Biochemist: The target is a GCN5-related N-acetyltransferase from Gammaproteobacteria: MITKLEHCDAEIADHIFSIFQASYKIEAQLIGAANFPPLSRSAADIAQSGSQFYGFSEHASLAAVIEIVLEDYCLDINSLTVSPDYFRRGIASKLIRYVLVNFEYAQAVVETAVRNHPAIKLYKQQGFVEYKRWTPSHGIEKLAMSLRAAP

The starting minibinder has 90 residues: NEEIFEALYAQLRAELAAVEAEGSGEPDDGAGDPNHMSKLQRRMFRRLIRLLLEAGVLDEETRRQLFFLVELYDTEEAMAARVRAAVRAQ

Modelled complex:
């Protein structure tokens, strides 16, 4: 079941935070990052966020969260996290599909680490195409991908 | 039309500065990189371009081209110059 999360509610923000921490710790290991900025995001930061959050729940447990910003006909996928207990069940793909088909946009964009090969493959399977790479000051090389909405 | 561009750009830059001072509630992704605009800067430019379209300053084809270029340009100054040039060409 995919539903909009009321992330301004402190209890819901805590649930999102727990998934963020668990998922990002594994991602940091995967990409070899000693300082991985998403791990610094607090539950209060989540509650104050102007983003929209959608959760995939299974048996009343929150398994994964996708975070978007839709402004000015651009759908930014700001984060996509899956609880480690729910890996390899196609949940991330379902969340991506959900936001791509349920919103109106001219383009969708996402950024991820170059070394996060599973994420890159996942987005490519959804039709995203790489268009830029750069290395931020923290040293983790990143790439950006985009998808144009069909006419 | 250039006067409309400068007014909107100044307004949106002021709004961006206020958001940055308060914190956005998002990770500081891309901040401090002189060769990459932050997500907030890119959102500001997309809004500027949309507002210029709604004001009749830009046409839809130019809006589409500029939206793509927002993702490619490395600095605020370069992107602002490109939008300004597009406004002048209308």
């Amino acid at each position: 079941m995919i539903t909009k999360l009321e992330h301004c509610d402190a209890e819901i923000a805590d649930h999102i935070f727990s998934i963020f921490q668990a998922s990002y710790k594994i991602e940091a290991q995967l990409i070899g990052a000693a300082n991985f900025p998403p791990l610094s995001r607090s539950a209060a930061d989540i509650a104050q966020s102007g983003s929209q959050f959608y959760g995939f729940s299974e048996h009343a447990s929150l398994a994964a969260v996708i975070e978007i910003v839709l402004e000015d006909y651009c759908l930014d996928i700001n984060s996509l996290t899956v609880s480690p207990d729910y890996f390899r069940r196609g949940i991330a793909s379902k969340l991506i599909r959900y936001v791509l088909v349920n919103f109106e946009y001219a383009q969708a964009v996402v950024e991820t680490a170059v070394r996060n090969h599973p994420a890159i493959k996942l987005y490519k399977q959804q039709g995203f195409v790489e268009y830029k790479r750069w290395t931020p000051s923290h040293g983790i090389e990143k790439l950006a991908m985009s998808l144009r909405a069909a006419p | 039309n250039e006067e409309i561009f400068e007014a909107l750009y100044a307004q949106l830059r002021a709004e961006l500065a206020a958001v940055e001072a308060e914190g956005s509630g998002e990770p500081d992704d891309g901040a401090g990189d002189p060769n990459h605009m932050s997500k907030l800067q890119r959102r500001m430019f997309r809004r500027l371009i949309r507002l210029l379209l709604e004001a009749g300053v830009l046409d839809e084809e130019t809006r589409r081209q500029l939206f793509f270029l927002v993702e490619l340009y490395d600095t605020e100054e370069a992107m602002a110059a490109r939008v300004r040039a597009a406004v002048r060409a209308q």

Where does it sit?

Structural biologist: Arginines on its second helix face the target's acidic Glu71, Asp72 and Asp76. Its third helix lies against target Tyr73 and Tyr131, while a long loop reaches target Arg41, Trp134 and Lys142. All structures and binding effects here are computed, not measured.

Biochemist: What happens on editing the binder's phenylalanine 68 to leucine?

Structural biologist: Predicted binding is reduced relative to the parent, our best design so far. This third-helix ring only grazes target Arg148, and the candidate cannot be placed reliably, so contacts leave the loss unexplained.

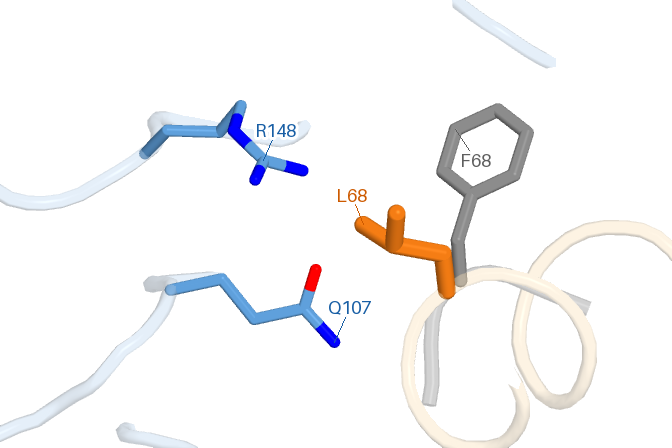
Phenylalanine 68 to leucine near target Gln107 and Arg148, with the old side chain gray, the new orange and target residues blue. Here and below, any dashes link polar atoms that lie close in one sampled model; the text goes by what most predictions agree on, which may be fewer bonds.

Biochemist: And lysine 39 to tyrosine with arginine 47 to methionine, in the second helix?

Structural biologist: Predicted affinity falls, and the pose becomes uncertain. Lys39 only brushes the target, whereas Arg47 forms salt bridges with target Glu71 and Asp72. Neutral methionine cannot replace those, though either edit could be responsible.

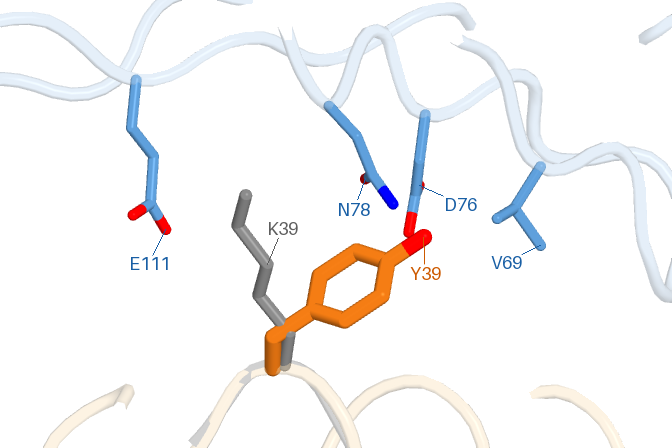
Lysine 39 to tyrosine, overlaid on the parent's pose near target Val69, Asp76, Asn78 and Glu111.

Biochemist: Arginine 42 to tyrosine with phenylalanine 67 to threonine?

Structural biologist: That candidate underperforms in silico, with no dependable pose. In the parent, Arg42 pairs with target Glu111, and Phe67 rests against target Asp72 and Tyr73. A charge and a packing ring disappear together, so their effects cannot be separated.

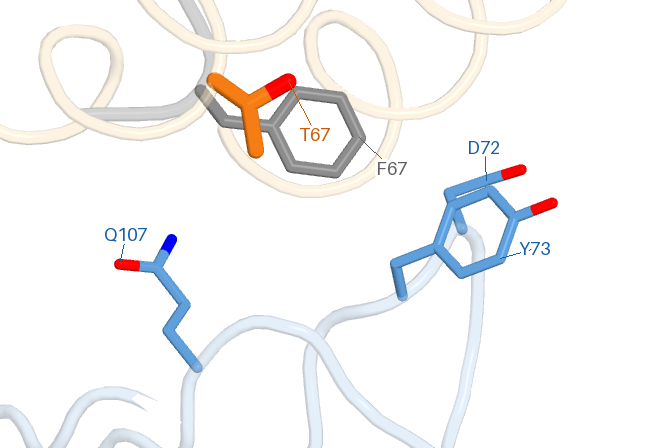
Phenylalanine 67 to threonine near target Asp72, Tyr73 and Gln107.

Biochemist: What about arginine 46 to tyrosine alone?

Structural biologist: It is predicted to bind worse. Arg46 lies against target Cys74 and forms a salt bridge with Asp76. Losing the charge plausibly hurts, although the tyrosine's placement is unresolved.

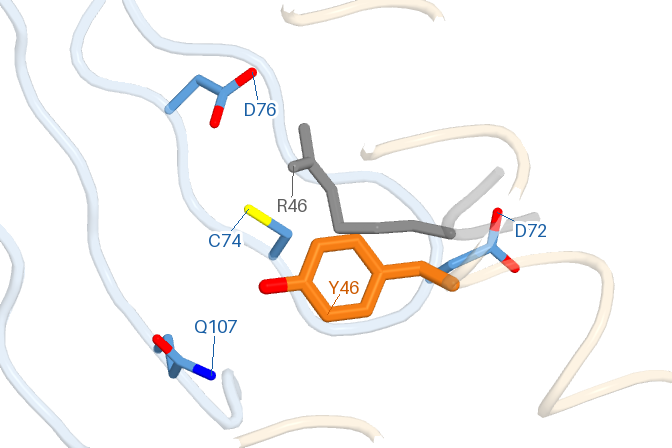
Arginine 46 to tyrosine near target Cys74 and Asp76.

Biochemist: Arginine 63 to tryptophan, in the third helix?

Structural biologist: Predicted affinity rises sharply, and this becomes the parent. The arginine has no lasting target contact, but tryptophan packs against target Tyr73. Binder Phe67 also trades target Asp72 for Cys74, Ala106 and Gln107, suggesting that the two binder rings bury a shared patch.

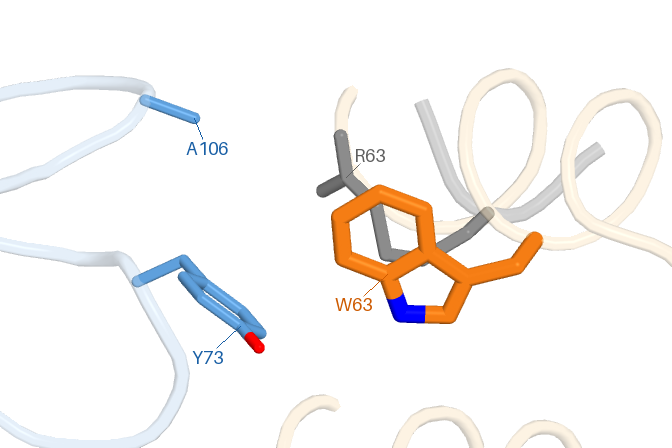
Arginine 63 to tryptophan near target Tyr73 and Ala106.

Biochemist: And the binder's own tyrosine 73 to phenylalanine?

Structural biologist: Predicted binding is essentially unchanged, so the parent stays. Either ring at this loop position just skims target Lys132, and the hydroxyl appears to add little.

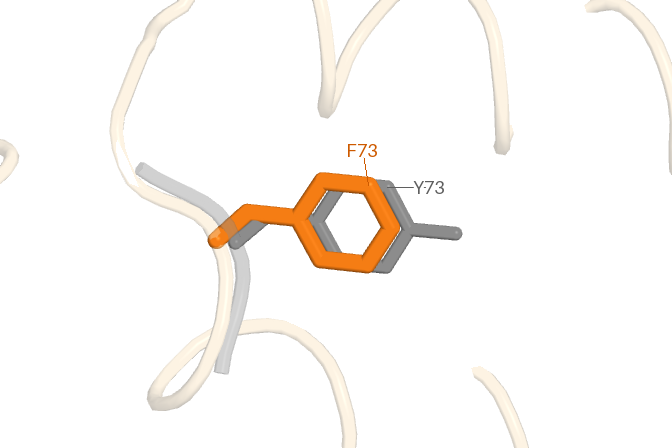
Binder tyrosine 73 to phenylalanine, with no target residue close enough to draw.

Biochemist: Arginine 47 to asparagine?

Structural biologist: That is expected to reduce affinity. Salt bridges with target Glu71 and Asp72 give way to a backbone hydrogen bond with Asp72, and binder Arg50 loses its packing against target Tyr73. A new hydrogen bond from binder Lys39 to target Asn78 apparently cannot compensate.

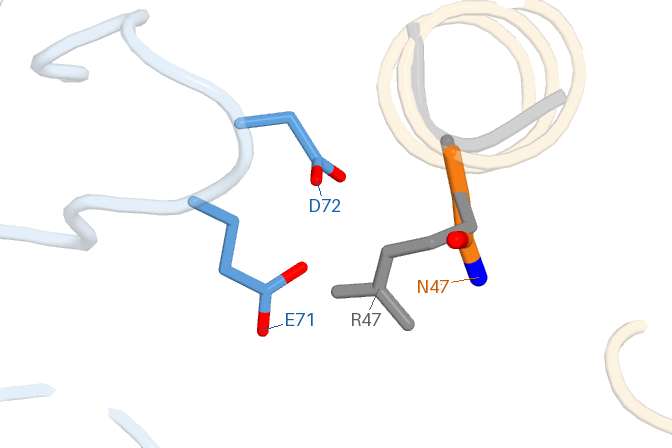
Arginine 47 to asparagine near target Glu71 and Asp72.

Biochemist: How about the binder's glutamate 15 to arginine with glutamate 71 to proline?

Structural biologist: Predicted binding is improved, and both edits carry forward. Position 15, in the first helix, has no steady target partner either way. Pro71 still packs against target Tyr131 but loses glutamate's hydrogen bond to it and contact with target Val109. Those losses don't explain a gain; shedding negative charge might.

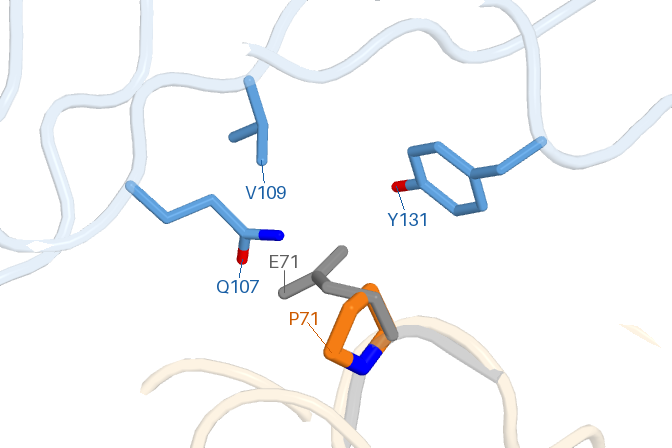
Glutamate 71 to proline near target Gln107, Val109 and Tyr131.

Biochemist: Arginine 43 to glutamine with arginine 50 to alanine?

Structural biologist: The pair is predicted to bind worse. Arg43 packs against target Val69, pairs with Asp76 and hydrogen-bonds to Asn78, whereas glutamine makes only glancing contacts. Alanine gives up Arg50's packing against target Asp72 and Tyr73. The binder's loop also loses hydrogen bonds, though its Glu26 gains a salt bridge with target Arg41. Either shortened side chain could be at fault.

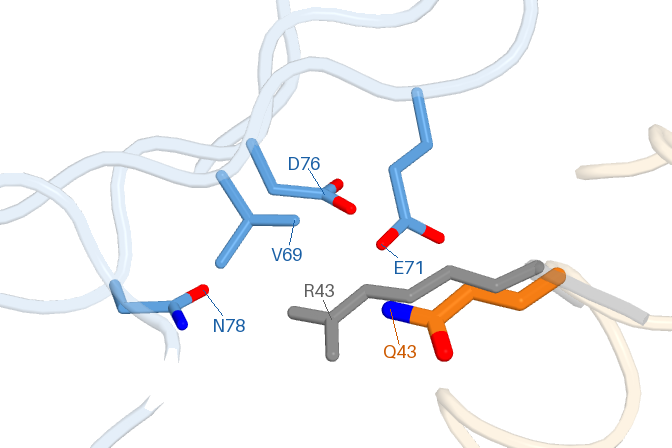
Arginine 43 to glutamine near target Val69, Glu71, Asp76 and Asn78.

Biochemist: Phenylalanine 5 to leucine with arginine 64 to glutamate?

Structural biologist: Predicted affinity stays about level, and neither is kept. These first- and third-helix positions make no consistent target contact before or after.

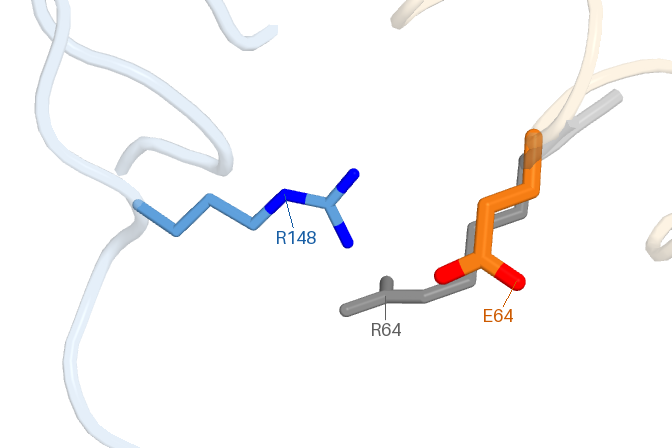
Arginine 64 to glutamate near target Arg148.

Biochemist: What does phenylalanine 67 to valine do?

Structural biologist: Predicted affinity falls steeply. Phenylalanine spans target Tyr73, Cys74, Ala106 and Gln107, while valine scarcely reaches the last two. Being hydrophobic seems insufficient without the ring's reach.

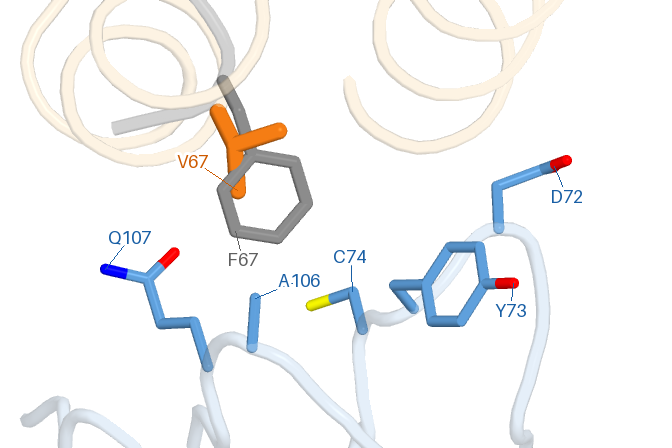
Phenylalanine 67 to valine near target Tyr73, Cys74, Ala106 and Gln107.

Biochemist: And arginine 43 to lysine?

Structural biologist: It underperforms in silico. Lysine keeps the charge but loses the bonds to target Asp76 and Asn78, and the binder's loop loses hydrogen bonds to target Arg41 and Asn78. Arginine's longer reach and branched, hydrogen-bonding tip probably matter here.

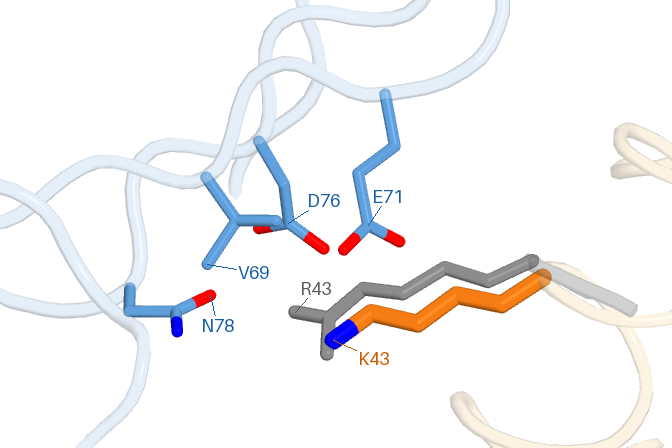
Arginine 43 to lysine near target Val69, Glu71, Asp76 and Asn78.

Biochemist: Histidine 36 to arginine with leucine 72 to methionine?

Structural biologist: Predicted binding is about the same, so the parent stands. In the loop, arginine keeps histidine's packing against target Lys132 and Trp134, exchanging a hydrogen bond to Lys132 for one to Tyr131 and a salt bridge with Glu111. Methionine rests on target Tyr131 as leucine does. Extra polar contacts need not help, perhaps because they replace favorable ones with water.

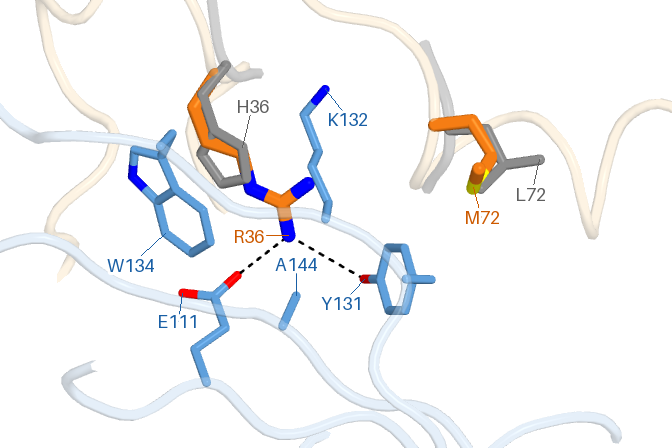
Histidine 36 to arginine and leucine 72 to methionine near target Glu111, Tyr131, Lys132 and Trp134.

Biochemist: Phenylalanine 67 to tryptophan?

Structural biologist: Predicted binding is greatly reduced. Tryptophan keeps the same packing partners and adds a hydrogen bond to the backbone of target Asp72, so the contacts don't account for it. Taken with valine, this suggests a site that suits phenylalanine's particular size and shape.

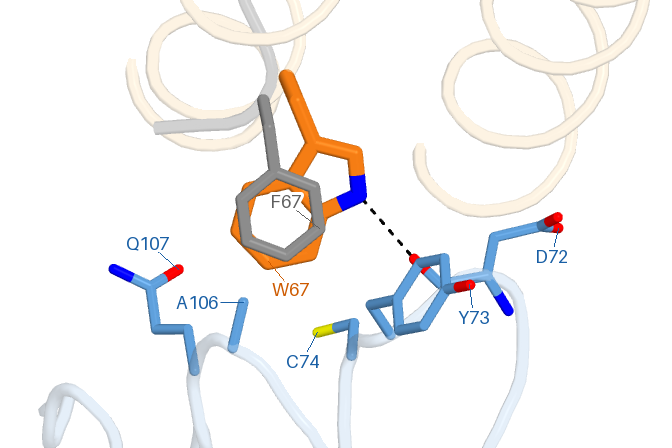
Phenylalanine 67 to tryptophan near target Asp72, Tyr73, Cys74, Ala106 and Gln107.

Biochemist: Glycine 30 to asparagine, in the long loop?

Structural biologist: This candidate outperforms the parent in silico and replaces it. Glycine hardly meets target Trp134, whereas asparagine packs against it and forms a hydrogen bond. Binder Gly25 and Asp29 gain contacts with target Ser49 and His138, respectively. Better loop anchoring seems to outweigh the costs: binder His36 releases target Lys132, and binder Arg42 leaves target Glu111 and sits near that like-charged lysine.

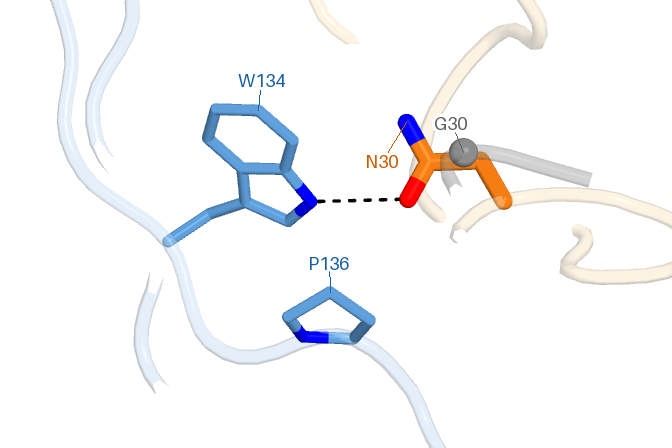
Glycine 30 to asparagine near target Trp134 and Pro136.

Biochemist: Arginine 15 back to glutamate, with glycine 32 to aspartate?

Structural biologist: Predicted affinity barely moves, and neither is adopted. Neither position steadily engages the target, although binder Asp33 gains a hydrogen bond to the backbone of target Ser137. This hints, without proof, that Pro71 matters more than Arg15 in the earlier pair.

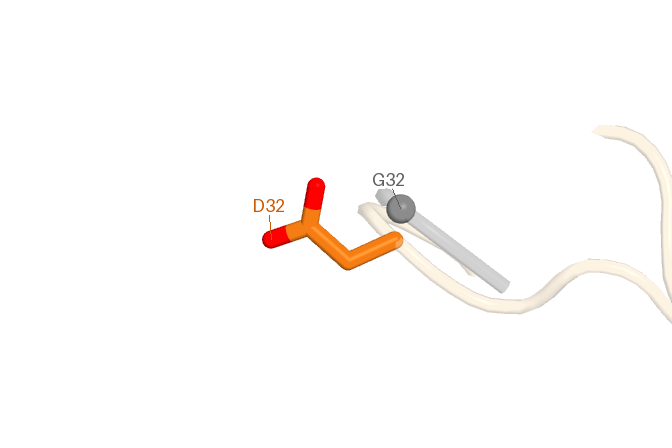
Glycine 32 to aspartate, with no target residue close enough to draw.

Biochemist: Glutamate 26 to isoleucine?

Structural biologist: Predicted binding is effectively unchanged, and the parent remains. This loop residue swaps its hydrogen bond to target Asn78 for faint contacts. Binder Arg43 lets go of target Asp76 and Asn78 but pairs with target Glu71, so the acidic patch may offer it alternative partners.

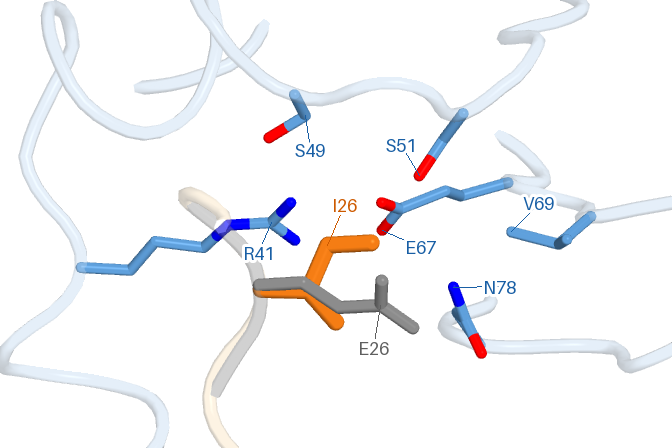
Glutamate 26 to isoleucine near target Arg41, Ser51, Glu67 and Asn78.

Biochemist: Which candidate is best overall?

Structural biologist: The one carrying Arg15, Asn30, Trp63 and Pro71, which is predicted to bind far better than the start, with a confidently modeled interface: NEEIFEALYAQLRARLAAVEAEGSGEPDDNAGDPNHMSKLQRRMFRRLIRLLLEAGVLDEETWRQLFFLVPLYDTEEAMAARVRAAVRAQ

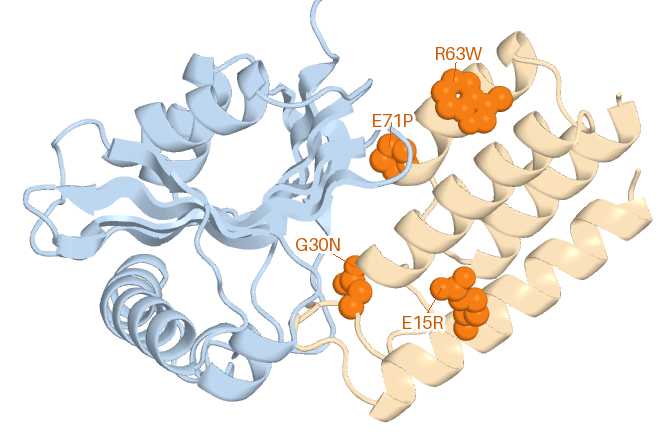
The final complex, with the target pale blue, the binder pale orange and side chains that differ from the start as orange spheres.

Biochemist: So what does this target want from a binder?

Structural biologist: The predictions favor aromatic packing around target Tyr73, with tryptophan at binder position 63 and phenylalanine at 67. They favor arginines facing the acidic patch at binder positions 43, 46 and 47, and possibly 50. Asparagine at 30 suits target Trp134, proline at 71 fits against target Tyr131, and phenylalanine at 68, which ends up against target Gln107 and Arg148, is preferred to leucine. They argue against neutralizing those arginines, substituting lysine at 43, or making the side chain at 67 either smaller or bulkier.